# Side-chain swaps in a nanobody against a Paenibacillus response regulator

Target, a Paenibacillus response regulator transcription factor (possibly a single domain): MSEKDKQLLQERAMNHLESWKKSFATRYNLTQREVEILALITRQGLSNKEIAEQCSISEKTVKNHLTNIMSKIGTRSMRKLLSLFINHAARYISIFKV

Starting nanobody: QVQLVESGGGLVQAGGSLRLSCAASGRTFGIVEYGWFRQAPGKEREFVAVVNAVSGSTDYAHSVKGRFTISRDNAKNTVYLQMNSLKPEDTAVYYCAVARIISLNSVKVYWGQGTQVTVSS

The site comprised a helical face of the target, including Trp20, Leu38, Ala39, Leu82, Phe85 and Ile86, its N-terminal residues, and its tail from Ile93 to Lys97. The nanobody's CDR3 lay against the helices, while residues from all three CDRs and the framework surrounded the target's Phe96. Both chains are numbered sequentially, without an antibody numbering scheme.

All structures and outcomes were computed, and none was tested by experiment. Each trial made swaps in the best nanobody so far, called the template, and was compared with it.

## Trial 1: Val54Glu and Ile101Leu

Together, Val54Glu in CDR2 and Ile101Leu in CDR3 were predicted to diminish binding sharply. Val54 had rested on the target's Ala90, and Ile101 on its Trp20, Phe85 and Ile86. The variant could not be placed reliably, so its contacts were unknown. A charge beside a nonpolar surface or altered branching at position 101 could have been responsible.

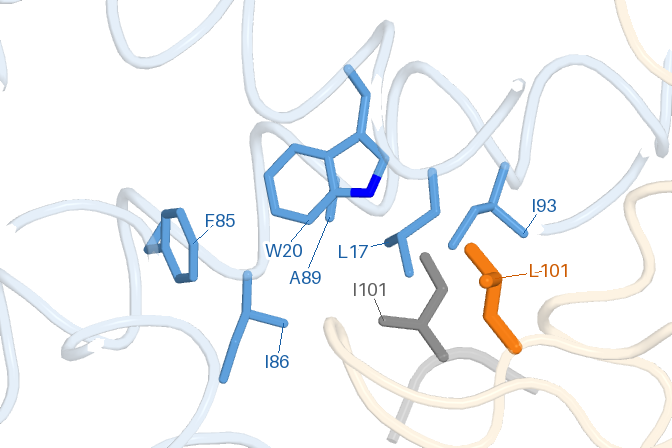
Ile101Leu near target Trp20, Phe85 and Ile86, with the old side chain gray, the new one orange and target residues blue. Each close-up shows one of several predicted models, with close polar atoms joined by dashes; the discussion ignores those that don't recur across predictions.

## Trial 2: Ser106Ile

Predicted affinity decreased with Ser106Ile in CDR3. The serine had only grazed the target's Leu17, and the variant had no dependable modelled position. That slight contact did not explain the loss, although a bulky, branched residue may have disturbed the loop.

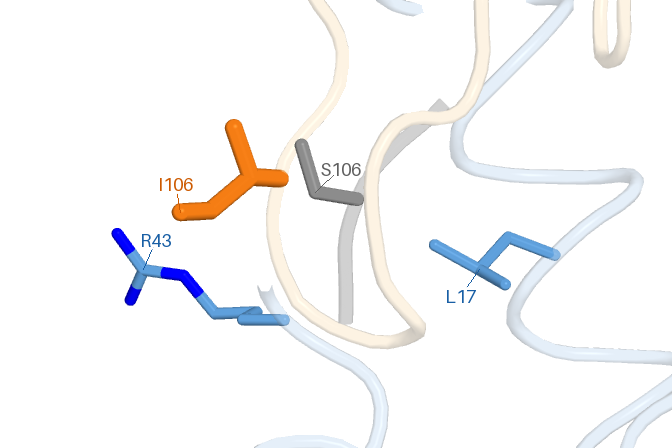
Ser106Ile beside target Leu17 and Arg43.

## Trial 3: Ser103Asn and Ser106Asn

The CDR3 pair Ser103Asn and Ser106Asn lowered predicted affinity. Ser103 had contacted the target's Thr42 and Arg43, whereas Asn103 retained only Thr42; Asn106 remained peripheral. The nanobody shifted, and its Glu33 exchanged hydrogen bonds to the backbone of target Ile95 and Phe96 for a salt bridge with target Arg12. Larger side chains may have fitted this part of the loop poorly.

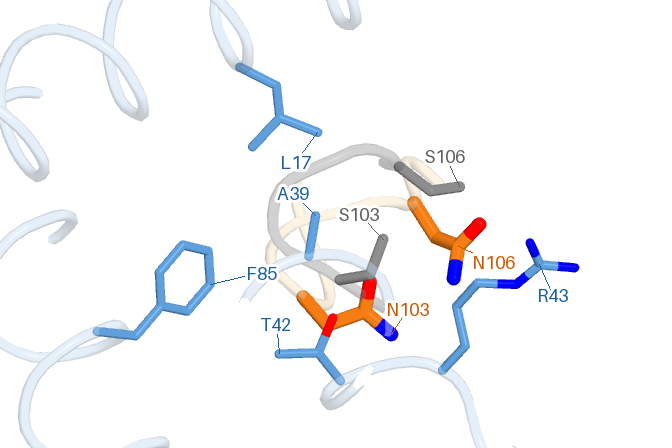
Ser103Asn and Ser106Asn with target Leu17, Thr42 and Arg43.

## Trial 4: Arg27Gln and Ala99Ser

Arg27Gln in CDR1 with Ala99Ser in CDR3 left predicted binding about the same. Position 27 lost its hydrogen bond to the target's Gln44, and position 99 moved from target Phe96 to Leu9. As the nanobody shifted, its Glu33 released the backbone of target Ile95 and paired with target Arg12. Gains and losses may have balanced, and the starting design remained the template.

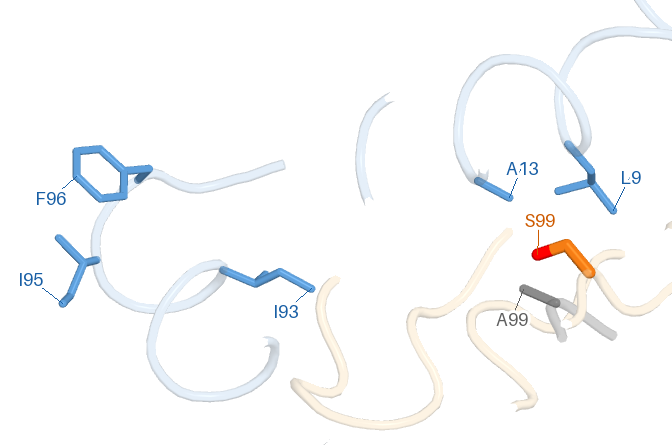
Ala99Ser among target Leu9, Ile95 and Phe96.

## Trial 5: Tyr34Ile and Ile101Leu

Combining Tyr34Ile in CDR1 with Ile101Leu was predicted to diminish binding. Tyr34 had made only marginal contact with the target's Phe96, and no reliable arrangement emerged for the variant. Ile101Leu was shared with trial 1, suggesting that the target's Trp20, Phe85 and Ile86 suited isoleucine's shape, but the swap was never tested alone.

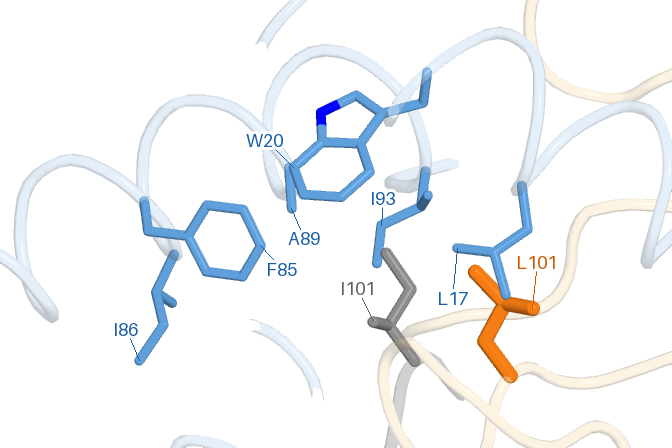
Ile101Leu facing target Trp20, Phe85 and Ile86.

## Trial 6: Asn105Asp

Asn105Asp in CDR3 was predicted to boost binding. The asparagine had hydrogen-bonded to the target's Lys21; the aspartate instead lay against target Ala39 and formed a salt bridge with Arg43. Elsewhere, nanobody Phe37 reached target Leu9, Val107 reached target Met14, and the Val109 backbone bonded to target Gln10. Adding negative charge with little change in size probably helped seat the loop. This variant became the template.

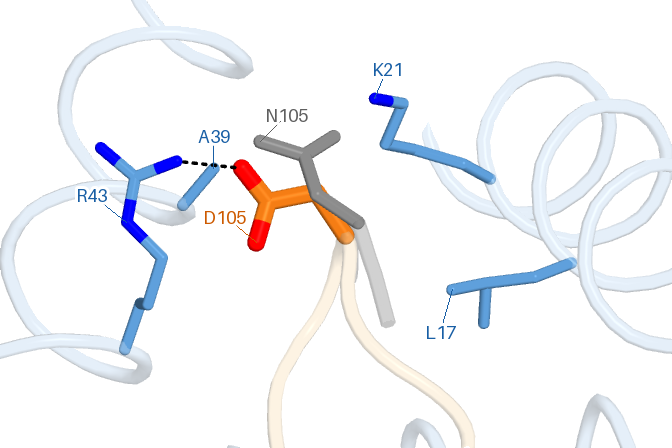
Asn105Asp with target Lys21, Ala39 and Arg43.

## Trial 7: Ser55Arg and Leu104Ile

Predicted affinity increased with Ser55Arg in CDR2 and Leu104Ile in CDR3. Ser55 had lacked a consistent partner, while Arg55 lay along the target's Arg91 despite their like charges. Ile104 traded side-chain contact with target Thr42 for Lys21, keeping Leu38, Ala39, Phe85 and the backbone hydrogen bond to Thr42. Nanobody Tyr95 also bonded to the backbone of target Met1. Either swap could have supplied the gain, and both entered the template.

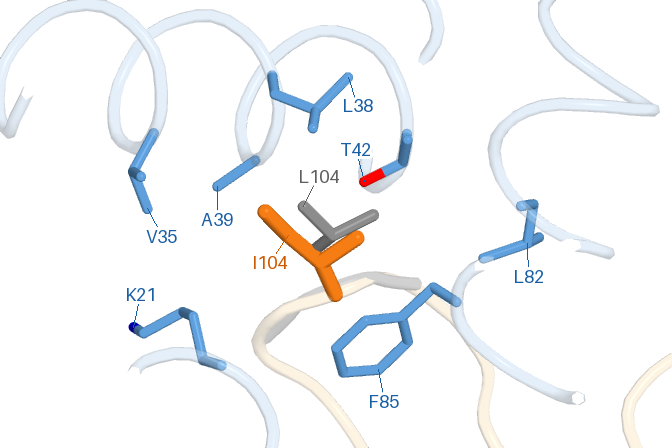
Leu104Ile among target Lys21, Leu38, Ala39, Thr42 and Phe85.

## Trial 8: Ile102Val and Lys108Asp

The CDR3 swaps Ile102Val and Lys108Asp had no appreciable effect on predicted affinity and were not kept. Before and after, position 102 only skimmed the target's Thr42 and Leu82, and position 108 its Gln10. Such weak involvement probably explained why a shorter side chain and a charge reversal were tolerated.

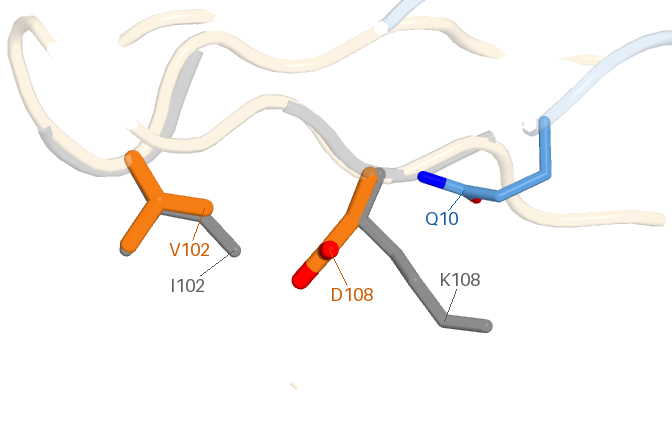
Ile102Val and Lys108Asp, shown with target Gln10.

## Trial 9: Phe29Trp

With Phe29Trp in CDR1, predicted binding was essentially unchanged. Tryptophan preserved the contacts with the target's Leu82 and Ile86 but lost that with Arg79. The larger ring appeared to cover this hydrophobic patch no better, and the template kept phenylalanine.

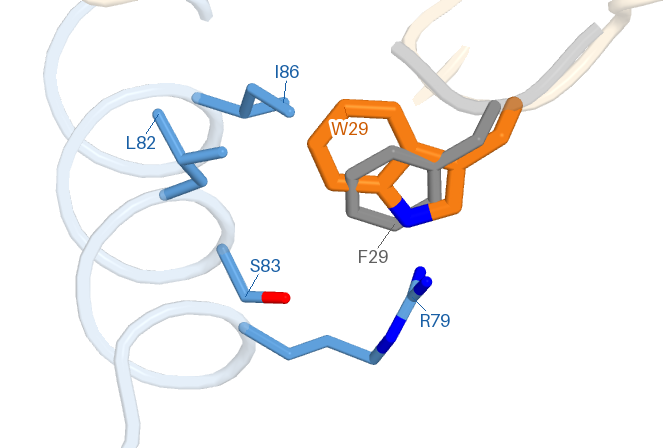
Phe29Trp beside target Arg79, Leu82 and Ile86.

## Trial 10: Arg55Tyr and Ala99Val

Arg55Tyr in CDR2 and Ala99Val in CDR3 together increased predicted affinity. Tyr55 removed the like-charge pairing with the target's Arg91, lay against Ala90 and Arg91, and hydrogen-bonded to the target backbone at Asn87. Val99 added target Ile93 and Ile95 to the existing Phe96 contact, although nanobody Glu33 lost touch with target Ser94. Reduced repulsion and fuller hydrophobic packing were both plausible causes, and both swaps were carried forward.

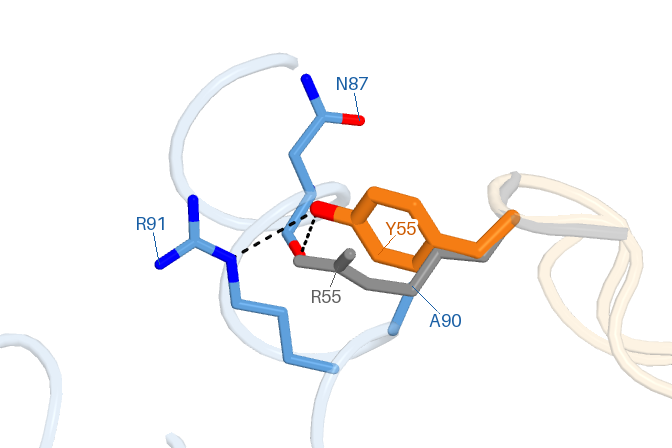
Arg55Tyr against target Asn87, Ala90 and Arg91.

## Trial 11: Gly30Tyr and Gly35Glu

Introducing Gly30Tyr and Gly35Glu in CDR1 caused a large decrease in predicted affinity. Tyr30 gained contacts with the target's Ile86, Ala89 and Ala90, including a bond to the Ile86 backbone. However, nanobody Phe29 lost target Leu82 and Ile86, and Glu33 lost its bond to target Ile95. Gly35 had sat close to target Phe96, whereas Glu35 only brushed Leu9 and Arg12. The added bulk may have displaced established contacts.

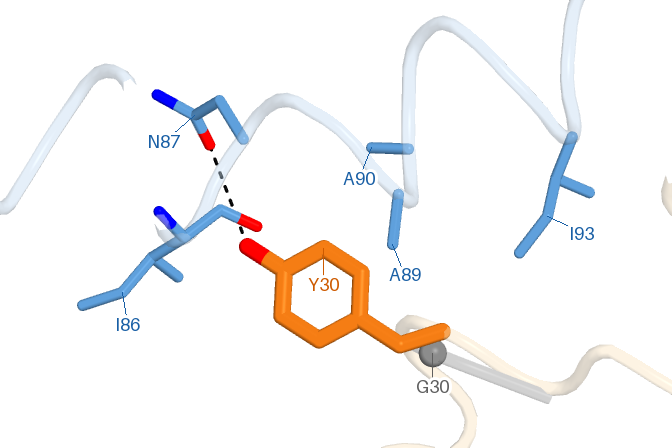
Gly30Tyr near target Ile86, Ala89 and Ala90, with the old binder overlaid on the new pose.

## Trial 12: Val98Trp and Asp105Tyr

Val98Trp with Asp105Tyr, both in CDR3, was predicted to diminish binding greatly. Position 98 stayed marginal to the target's Phe96. Tyr105 kept contact with target Ala39 but could not form the salt bridge with Arg43, and nanobody Val32, Glu33 and Val99 all lost target Ile93. In light of trial 6, the missing charge was a likely contributor, though the tryptophan could also have mattered.

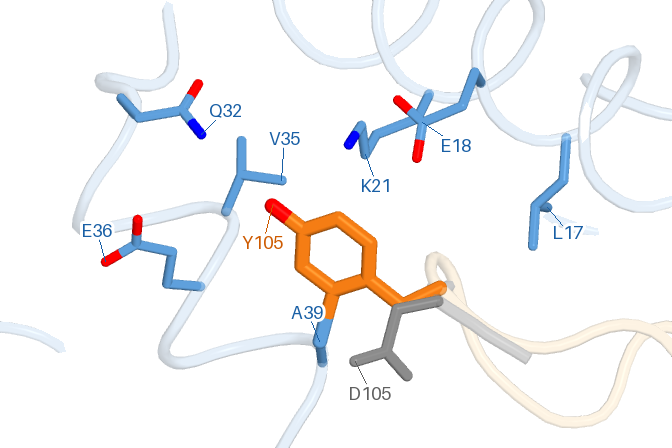
Asp105Tyr near target Lys21, Val35 and Ala39.

## Trial 13: Val98Tyr

Predicted affinity held steady with Val98Tyr, which was not retained. Like valine, tyrosine scarcely reached the target's Phe96. In the framework, Arg45 lost a hydrogen bond to the backbone of target Asp5, and Glu44 approached that like-charged residue. Tolerance of a ring here pointed, without proof, to Asp105Tyr as the main liability in trial 12.

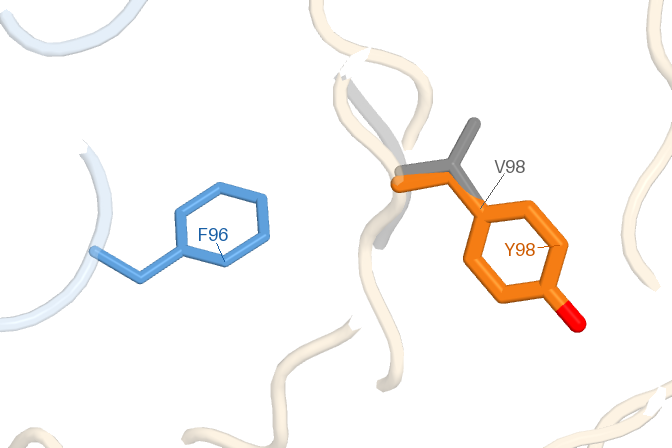
Val98Tyr near target Phe96.

## Trial 14: Val109Gln

The single CDR3 swap Val109Gln markedly decreased predicted affinity. Valine had pressed against the target's Phe96 while its backbone bonded to target Gln10; glutamine lost both and contacted Leu9 instead. Framework Arg45 and Tyr95 also lost contacts with target Asp5 and Met1, respectively. A longer, polar side chain apparently could not replace the compact hydrophobic one beside the target's ring.

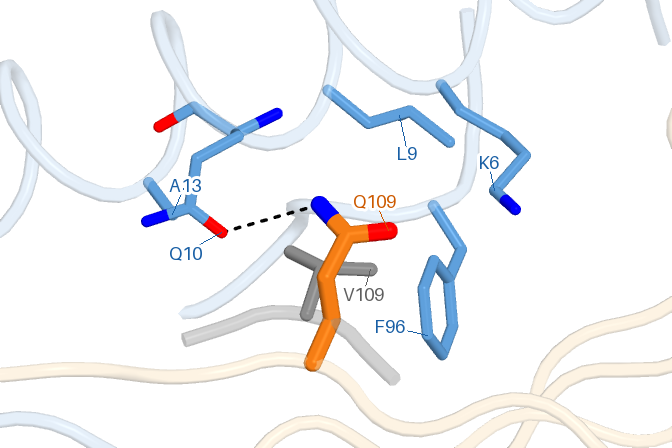
Val109Gln among target Leu9, Gln10 and Phe96.

## Trial 15: Glu33Ile and Ser103Asn

Glu33Ile in CDR1 and Ser103Asn in CDR3 were predicted to diminish binding substantially. Ile33 still touched the target's Ile93 and Phe96 but lacked the hydrogen bonds to the backbone of Ile95 and Phe96. Asn103 again lost target Arg43. Nanobody Ile104 also lost its backbone bond to target Thr42, and Val99 and Val109 lost contacts with the tail. Both swaps probably weakened anchoring, but their shares were unresolved.

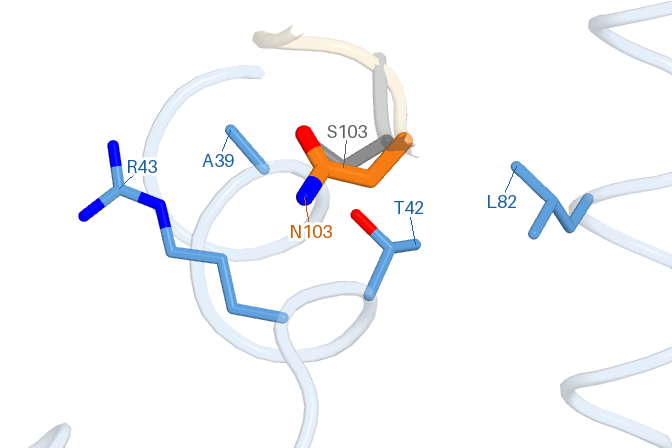
Ser103Asn beside target Thr42 and Arg43.

## Trial 16: Phe29Tyr and Gly30Tyr

Predicted affinity fell with Phe29Tyr and Gly30Tyr in CDR1. Phe29 had covered the target's Arg79, Leu82 and Ile86, but Tyr29 found no lasting partner, and Tyr30 took over Leu82 and Ile86. As in trial 11, a tyrosine at position 30 coincided with position 29 leaving this patch, suggesting that the rings competed for space.

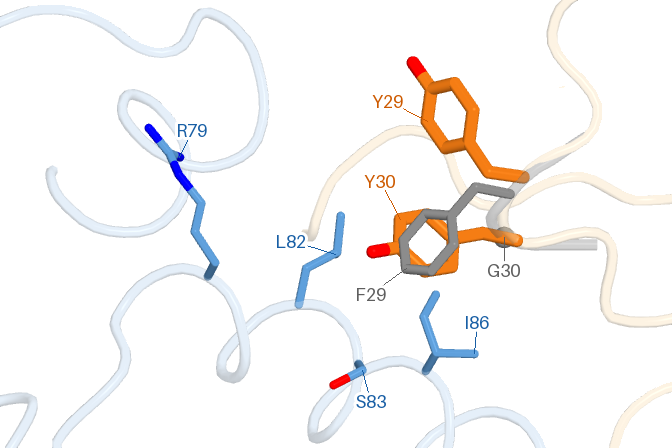
Phe29Tyr and Gly30Tyr with target Arg79, Leu82 and Ile86.

## Trial 17: Ile104Phe

Ile104Phe in CDR3 made little difference to predicted binding, and isoleucine was kept. The ring lost the target's Lys21 but added Phe24, Thr42, Leu81 and Leu82, while preserving the backbone bond to Thr42. The pocket evidently had room for it; the contacts did not explain why wider packing brought no gain.

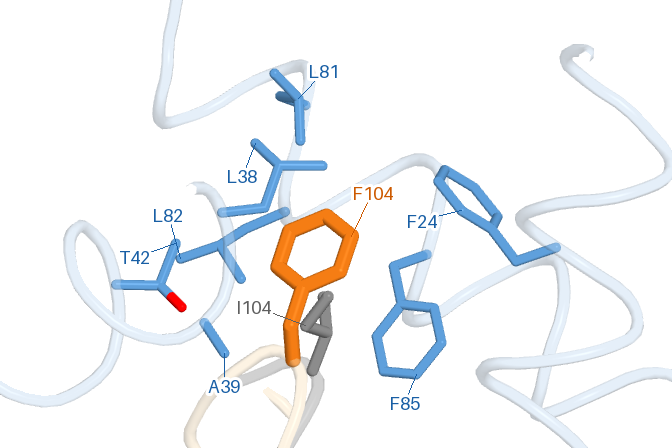
Ile104Phe among target Phe24, Leu38, Leu81, Leu82 and Phe85.

## The final design and the target's preferences

The best design came from trial 10 and carried Ser55Tyr, Ala99Val, Leu104Ile and Asn105Asp. Its interface was modelled with confidence, and its predicted binding was far better than that of the starting nanobody.

Final nanobody: QVQLVESGGGLVQAGGSLRLSCAASGRTFGIVEYGWFRQAPGKEREFVAVVNAVYGSTDYAHSVKGRFTISRDNAKNTVYLQMNSLKPEDTAVYYCAVVRIISIDSVKVYWGQGTQVTVSS

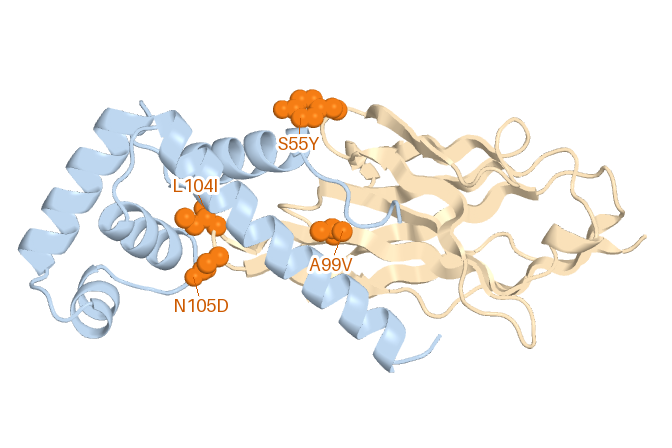
The final complex, with the target pale blue, the nanobody pale orange and side chains that differ from the start as orange spheres.

Around the target's tail, the predictions favored enclosing Phe96 with hydrophobic residues, including nanobody Phe37, Phe47, Val50, Val99 and Val109. Nanobody Glu33 bonded to the tail's backbone, and Asp59 paired with target Lys97.

On the target's helices, they favored an aromatic residue at nanobody position 29, isoleucine at 101 and a sizeable hydrophobic residue at 104. Aspartate at 105, opposite target Arg43, was the only gain traced to a single swap. Tyrosine at 55 appeared to suit target Asn87, Ala90 and Arg91, while positions 98, 102 and 108 tolerated change without benefit.

The predictions argued most directly against glutamine at nanobody position 109 and larger residues at 106. Paired swaps also cautioned against enlarging Gly30, Gly35 or Ser103, replacing Ile101, adding charge at 54, and removing the carboxylates at 33 or 105.